# Reshaping an antibody interface with a KTSC domain

The starting design is an antibody Fv whose heavy chain (HC) and light chain (LC) sit against the strands and loops of a KTSC domain-containing protein.

Target: MNTLTDTDSVAVDSTMLQAVAYHAETQVLTLTFHDGAVYEYDDVPQSVYDELLNAESKGQYAHSRIIDCYPYRKVRRR

Starting design: VH: EVKLEESGGGLVQPGGSMKLSCVASGFTSTFPDVNWVRQSPEKGLEWVAEIGASGNSVVTYYAESVKGRFTISSDKSKRSVYLQMNNLRAEDTGIYFCSLHQPNQKYWGQGTLVTVSS VL: QAVVTQESALTTSPGETVTLTCRSSTGAVTEDNNANWVQEKPDHLFTGLIGGTTYRYPGVPARFSGSLIGDKAALTITGAQTDDEAIYFCALEYDDYWVFGGGTKLTVL

Modelled complex:
Amino acid sequence: MNTLTDTDSVAVDSTMLQAVAYHAETQVLTLTFHDGAVYEYDDVPQSVYDELLNAESKGQYAHSRIIDCYPYRKVRRR
Amino acid sequence: EVKLEESGGGLVQPGGSMKLSCVASGFTSTFPDVNWVRQSPEKGLEWVAEIGASGNSVVTYYAESVKGRFTISSDKSKRSVYLQMNNLRAEDTGIYFCSLHQPNQKYWGQGTLVTVSS
Amino acid sequence: QAVVTQESALTTSPGETVTLTCRSSTGAVTEDNNANWVQEKPDHLFTGLIGGTTYRYPGVPARFSGSLIGDKAALTITGAQTDDEAIYFCALEYDDYWVFGGGTKLTVL
């Protein structure tokens, strides 16, 4: 597990997402899914992260505004 | 909704080459993580290779038994993943499946038979 | 290379609870191994059941559950049905590769 020095992972109440993290300096949003998959999304504005955190349904927000909208990579666990 | 179809298998001699395809339809992600897995009576299920997104490019991983001989690749516009198999050996004989993962979802294809025999 | 070991066969009865296990030669199985469980039915029909050790994929019946028990990953079927007769494989993720177990043939009598 990597140490998050600027923004720690935040557990969320969602059927899709287990946790989110955002590193403003690099604009990388990290989504942790319930099946253990972890994805980093590049070039995500702070405003999108703020909207995700405040969304009534974080899963629906992520589906419509994040998952197919930014370059991304799967993070290997170690 | 998501359907996976493998194709390209057949009979090939040792030392030969073959290219497998996995075509995905109905998935919601533009570039899911895809694995090739093969099955044989002697070895059961064996993971072969993985391709996943890495920014605007891809990252690939290979089982030690196939490194240097097999190449996994993708074509996003065709929603396809390929396995180029070179210098085939008898032990590469098996049914080859693609397995597609996207967040909270997992799919398997029906398999395509590869027989390496002289 | 790591070796993943499963029971070769187990027999249960309808309504019983049965647990299949998945052991790693490298040590205790942890969340980092991303344990996956896959069901095979005749003619090579594979269905993903569990990923991330505990996550049940959509459409998978609630009687299937995944866990860590001791040093192993486990698949528990609570209230087995005759339709659950199948071969069950686990797969564990290591640094840059996956290893499948040999599969457990589950018979429901």

All structures and outcomes here are computed, so read every binding effect as a prediction. Numbering is sequential along each chain, and residues without HC or LC belong to the target.

CDR-H1 and CDR-H2 flank Tyr72, CDR-H3 and CDR-L2 converge on Asp35, and binder carboxylates pair with Arg76 and Arg78. Each mutant is compared with the reference, the best design so far.

## 1. CDR-H1, L2 and L3

Problem: What happens with glutamate in place of HC Asp33, alanine in place of LC Gly52 and serine in place of LC Asp95?

Solution: The mutant comes out ahead in the prediction and becomes the reference. The longer HC Glu33 keeps the Tyr39 hydrogen bond and adds packing there. LC Ala52 trades a backbone bond for packing on Asp35, and LC Ser95 surrenders the Arg78 salt bridge. No single replacement can be credited.

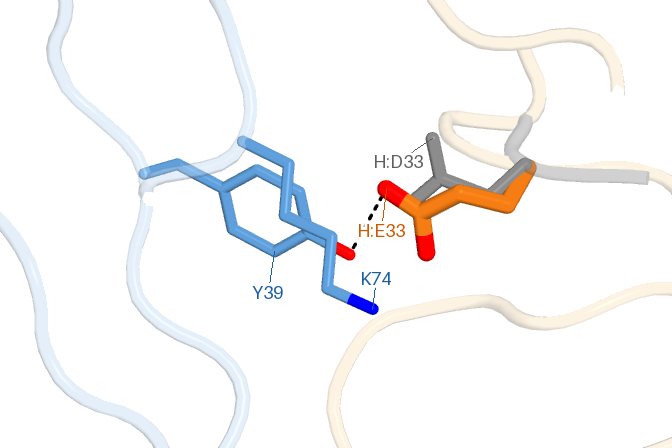
Glutamate in place of HC Asp33 near Tyr39 and Lys74, with old side chains gray, new ones orange and target residues blue. Here and below, any dashes link polar atoms that lie close in one sampled model; some don't hold up in repeat predictions, and the text doesn't count them.

## 2. CDR-H2 and H3

Problem: How about valine in place of HC Ala53, arginine in place of HC Ser54 and aspartate in place of HC Asn104?

Solution: The prediction puts this far behind, with no reliable pose. HC Asn104 bonds to the backbone of Met16, His34 and Asp35; aspartate cannot donate side-chain hydrogen bonds and may repel Asp35.

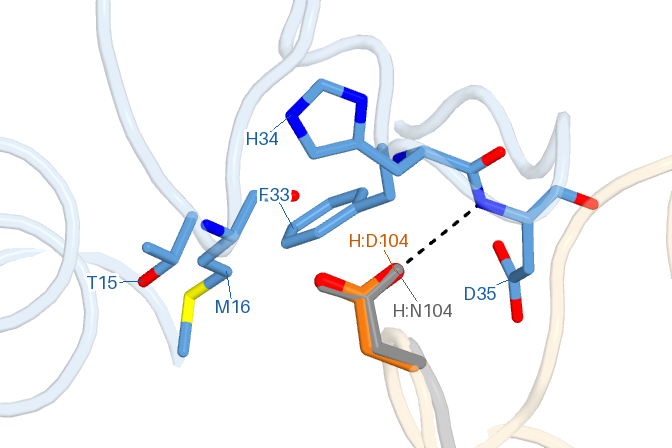
Aspartate in place of HC Asn104, with Met16, His34 and Asp35.

## 3. CDR-H1, H2 and L2

Problem: What follows from glutamine in place of HC Glu33, tryptophan in place of HC Ala53 and asparagine in place of LC Ala52?

Solution: It comes out far behind in the prediction. HC Trp53 still rests on Tyr72, and LC Asn52 bonds to His34 and Arg77. However, HC Gln33 bonds to Lys74 instead of Tyr39, possibly a costly exchange.

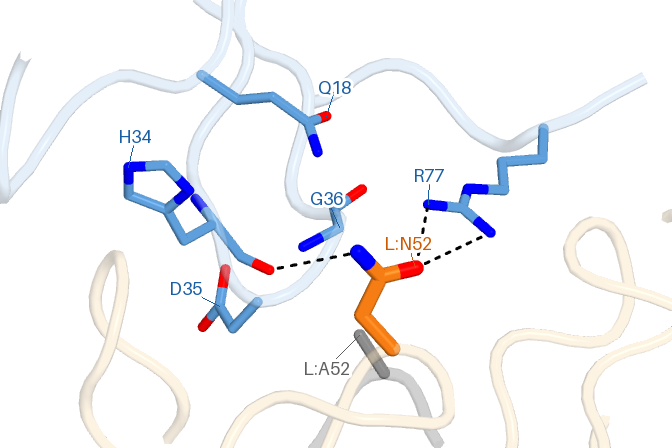
Asparagine in place of LC Ala52, with His34, Asp35 and Arg77.

## 4. CDR-H1 and H2

Problem: How do tyrosine in place of HC Ser29, leucine in place of HC Ala53 and isoleucine in place of HC Gly55 fare?

Solution: Together they fall far behind in the prediction. HC Tyr29 reaches His63 and Ile67, but both CDR-H2 replacements only graze Tyr72, losing packing and a backbone bond. Bulk may push this loop away.

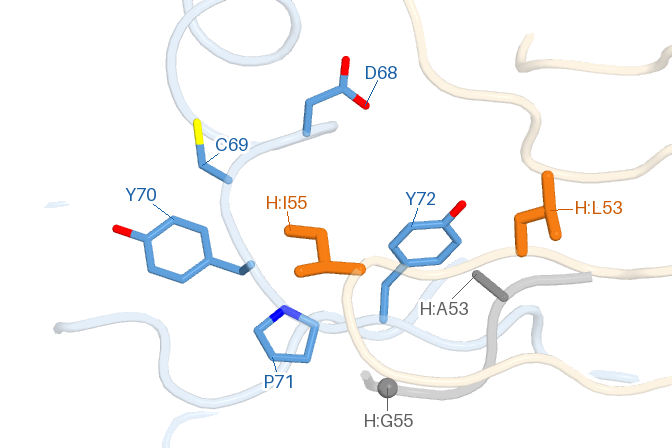
Isoleucine in place of HC Gly55 and leucine in place of HC Ala53 near Pro71 and Tyr72, with the old binder overlaid on the new pose.

## 5. CDR-H1 and H2

Problem: What about phenylalanine in place of HC Pro32, tyrosine in place of HC Glu33 and leucine in place of HC Ala53?

Solution: Again, the predicted result is far behind. HC Tyr33 retains packing without the Tyr39 hydrogen bond, while HC Phe32 and HC Leu53 lose close contact with Tyr72.

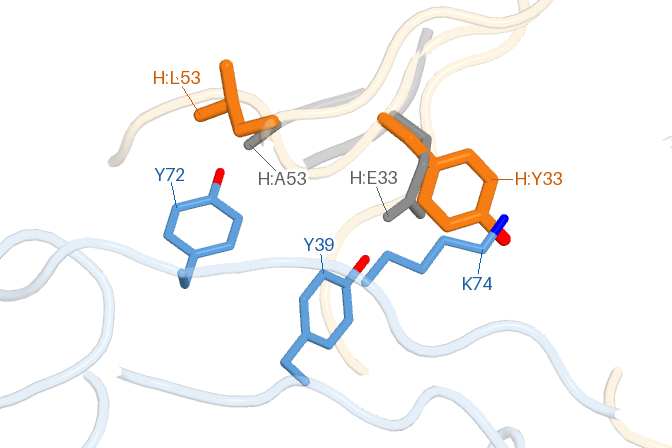
Tyrosine in place of HC Glu33 and leucine in place of HC Ala53, with Tyr39, Tyr72 and Lys74.

## 6. CDR-H1 and H2

Problem: What comes of glycine in place of HC Ser29, lysine in place of HC Phe31 and methionine in place of HC Ser54?

Solution: This mutant comes out behind in the prediction. HC Lys31 gains packing and a backbone bond with Tyr72, and HC Met54 leans on Arg73, so the contacts leave the setback unexplained.

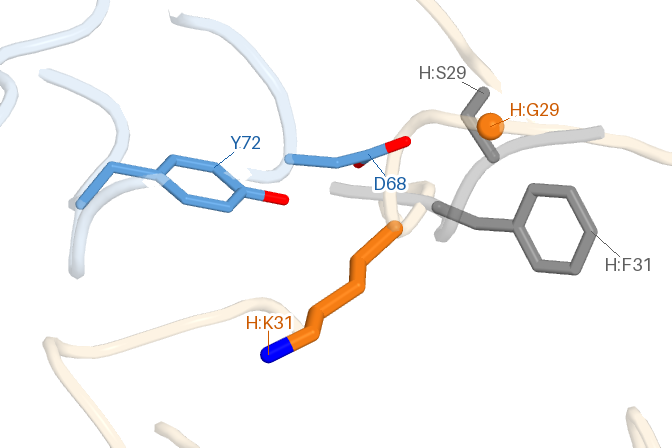
Lysine in place of HC Phe31 and glycine in place of HC Ser29, with Asp68 and Tyr72.

## 7. CDR-H1, L2 and L3

Problem: What happens with valine in place of HC Pro32, alanine in place of LC Tyr55 and threonine in place of LC Glu93?

Solution: The prediction leaves it behind the reference. HC Val32 loses Tyr72, LC Ala55 loses His34, and neutral LC Thr93 forfeits salt bridges to Lys74 and Arg76. Any of these could matter.

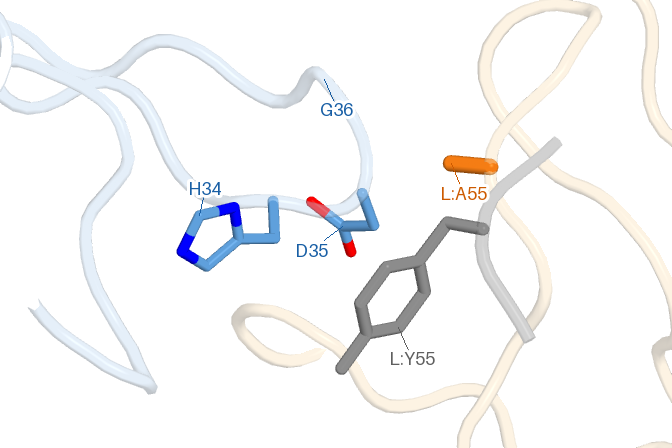
Alanine in place of LC Tyr55, with His34 and Asp35.

## 8. CDR-H1, H2 and H3

Problem: How about serine in place of HC Thr30, proline in place of HC Asn56 and glycine in place of HC Asn104?

Solution: These come out far behind in the prediction. HC Ser30 and HC Gly104 keep only their backbone bonds, to Asp68 and Asp35 respectively, and HC Pro56 leaves Pro71. The missing side-chain hydrogen bonds probably contribute.

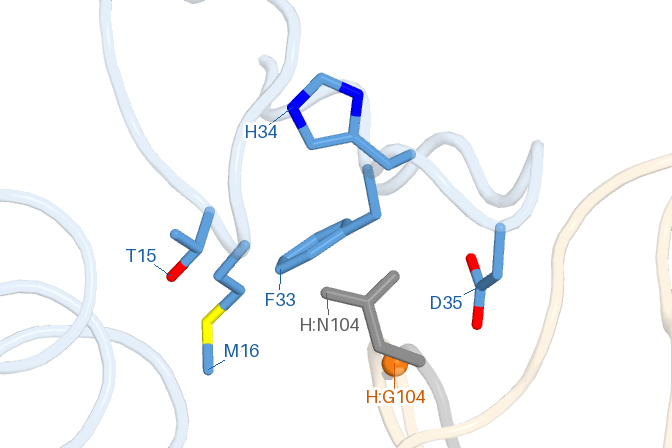
Glycine in place of HC Asn104, with Met16, His34 and Asp35.

## 9. CDR-H2, H3 and L2

Problem: What follows from leucine in place of HC Ser54, alanine in place of HC Pro103 and isoleucine in place of LC Tyr55?

Solution: In the prediction, it lands far behind. Packing on Phe33, His34 and Asp35 persists, and HC Leu54 adds Arg73. LC Ala52 slips off Asp35, but that hardly explains so large a drop.

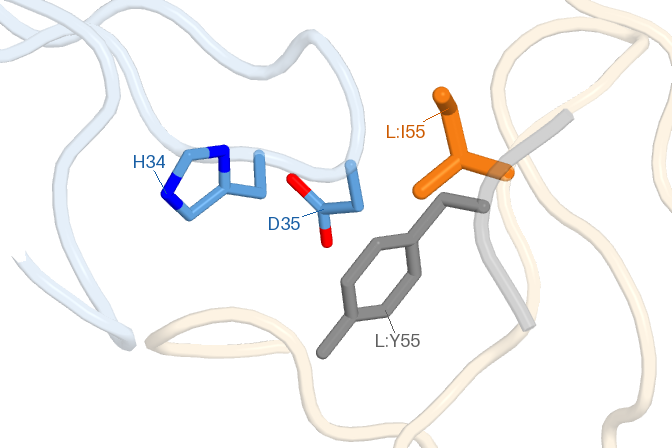
Isoleucine in place of LC Tyr55, with His34 and Asp35.

## 10. CDR-H1, H2 and H3

Problem: How do glutamate in place of HC Thr30, serine in place of HC Gly55 and leucine in place of HC Gln105 fare?

Solution: They come out behind in the prediction. HC Ser55 keeps the Tyr72 backbone bond, and HC Glu30 bonds to Tyr41. Yet that glutamate brings negative charge beside Asp68, and HC Glu33 loses Tyr39, perhaps outweighing the gains.

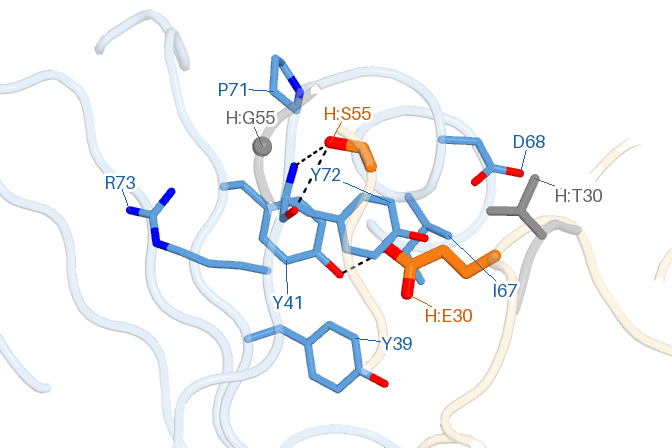
Glutamate in place of HC Thr30 and serine in place of HC Gly55, with Tyr41, Asp68 and Tyr72.

## 11. CDR-H1, H2 and L2

Problem: What about valine in place of HC Thr28, alanine in place of HC Gly55 and glutamine in place of LC Tyr55?

Solution: Far behind is where the prediction places it. The reference uses HC Gly55 against Tyr72 and LC Tyr55 against His34 and Asp35, but without a dependable mutant pose the cause remains uncertain.

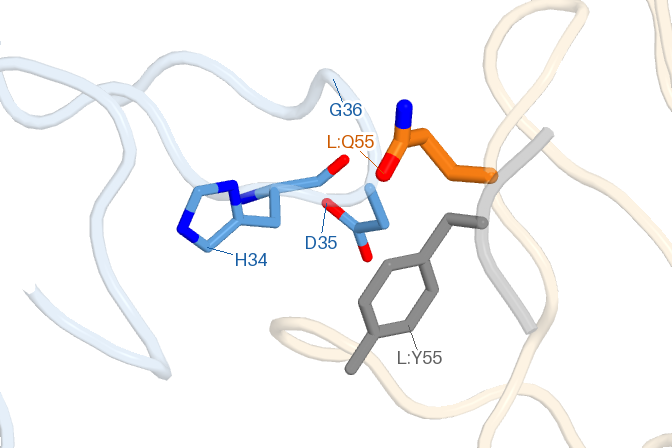
Glutamine in place of LC Tyr55, with His34 and Asp35.

## 12. CDR-H2 and H3

Problem: What comes of serine in place of HC Glu50, methionine in place of HC Pro103 and lysine in place of HC Gln105?

Solution: The combination trails behind in the prediction. HC Met103 extends from Phe33 to Met16, His63 and Ile67, but HC Ser50 drops the Arg76 salt bridge. HC Glu33 takes over that pairing, apparently at the expense of Tyr39.

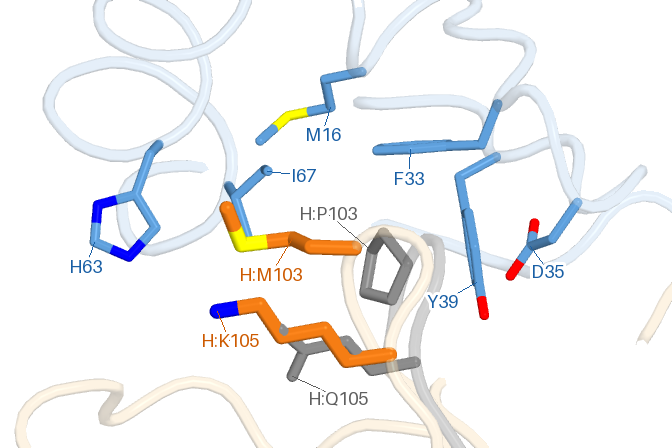
Methionine in place of HC Pro103 and lysine in place of HC Gln105, with Met16, Phe33, Asp35 and Ile67.

## 13. CDR-H2 and H3

Problem: What happens with methionine in place of HC Glu50, arginine in place of HC Gly55 and tyrosine in place of HC Gln102?

Solution: It comes out behind in the prediction. HC Arg55 pairs with Glu40 and Asp42 but approaches positive Arg73. Uncharged HC Met50 merely packs on Arg76, and HC Glu33 again switches from Tyr39 to that arginine.

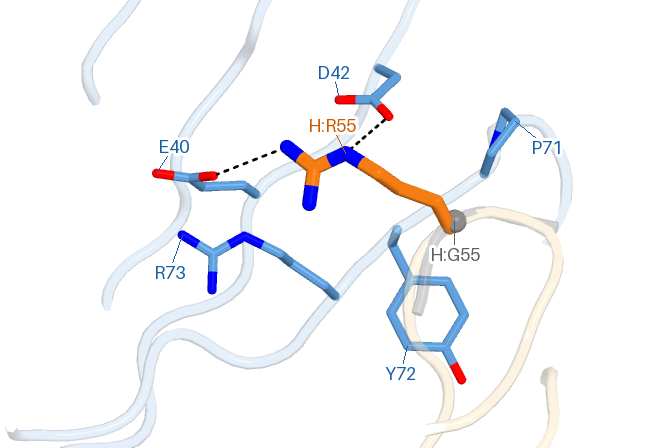
Arginine in place of HC Gly55, with Glu40, Asp42 and Arg73.

## 14. CDR-H1, L1 and L2

Problem: How about isoleucine in place of HC Phe31, proline in place of LC Asp32 and arginine in place of LC Tyr55?

Solution: The prediction sets it far behind. The first two positions remain peripheral, while LC Arg55 keeps its packing and adds a bond to the His34 backbone. HC Glu33 loses Tyr39, which may partly explain the result.

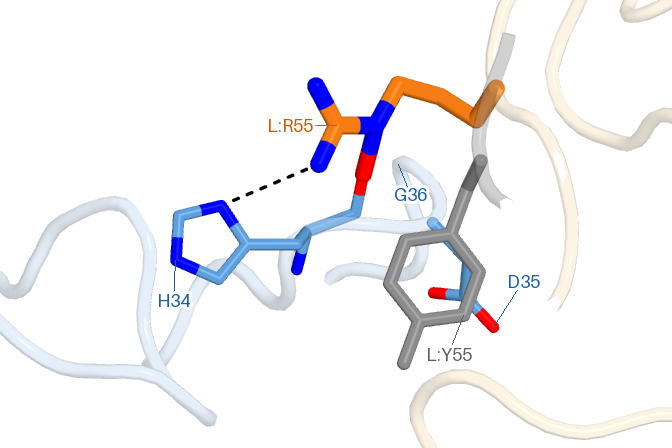
Arginine in place of LC Tyr55, with His34 and Asp35.

## 15. CDR-H1, H2 and H3

Problem: What follows from arginine in place of HC Pro32, lysine in place of HC Asn56 and serine in place of HC Pro103?

Solution: This mutant comes out ahead in the prediction and becomes the reference. HC Arg32 preserves packing on Tyr39 and Tyr72 while bonding to the Ile67 backbone and forming a salt bridge with Asp68. HC Lys56 and HC Ser103 retain Pro71 and Phe33 respectively. Charge complementarity is a plausible cause, though no mutant isolates it.

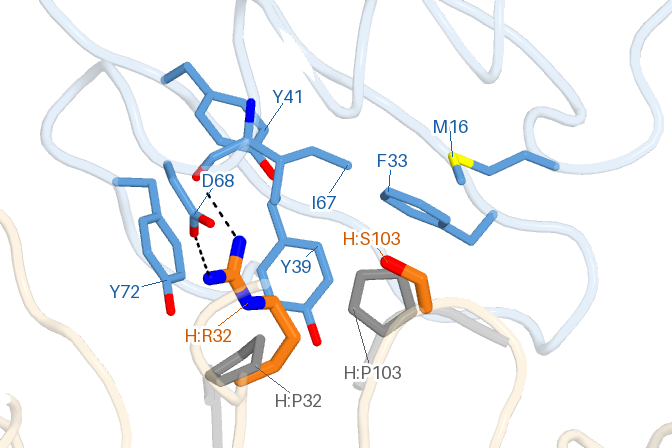
Arginine in place of HC Pro32 and serine in place of HC Pro103, with Phe33, Tyr39, Asp68 and Tyr72.

## What the predictions favor

The best design combines mutants 1 and 15 and comes out far ahead of the start in the prediction, with a confidently modeled interface.

Final design: VH: EVKLEESGGGLVQPGGSMKLSCVASGFTSTFREVNWVRQSPEKGLEWVAEIGASGKSVVTYYAESVKGRFTISSDKSKRSVYLQMNNLRAEDTGIYFCSLHQSNQKYWGQGTLVTVSS VL: QAVVTQESALTTSPGETVTLTCRSSTGAVTEDNNANWVQEKPDHLFTGLIGATTYRYPGVPARFSGSLIGDKAALTITGAQTDDEAIYFCALEYSDYWVFGGGTKLTVL

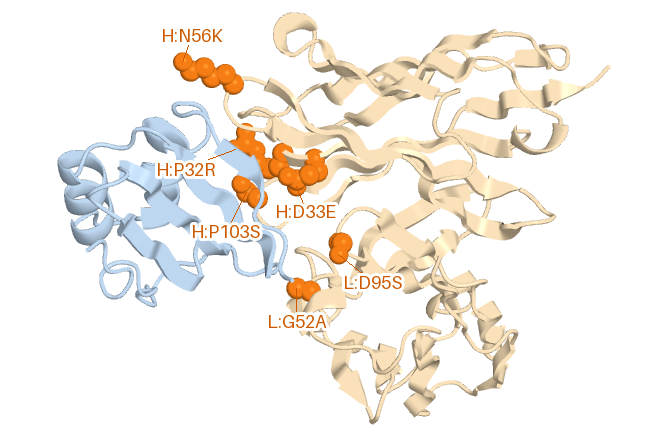
The final complex, with the target pale blue, the binder pale orange and changed side chains as orange spheres.

Because replacements come in groups, individual preferences are inferences. The predictions favor HC Thr30 and positive HC Arg32 at Asp68, HC Glu33 bonded to Tyr39, and acidic HC Glu50 and LC Glu93 facing Arg76. Near Tyr72, they favor small HC Ala53 and HC Gly55. Around His34 and Asp35, they favor the amide of HC Asn104 and the ring of LC Tyr55.

They disfavor bulk in CDR-H2 beside Tyr72, like charges placed together, and extra contacts gained while the Tyr39 hydrogen bond is lost.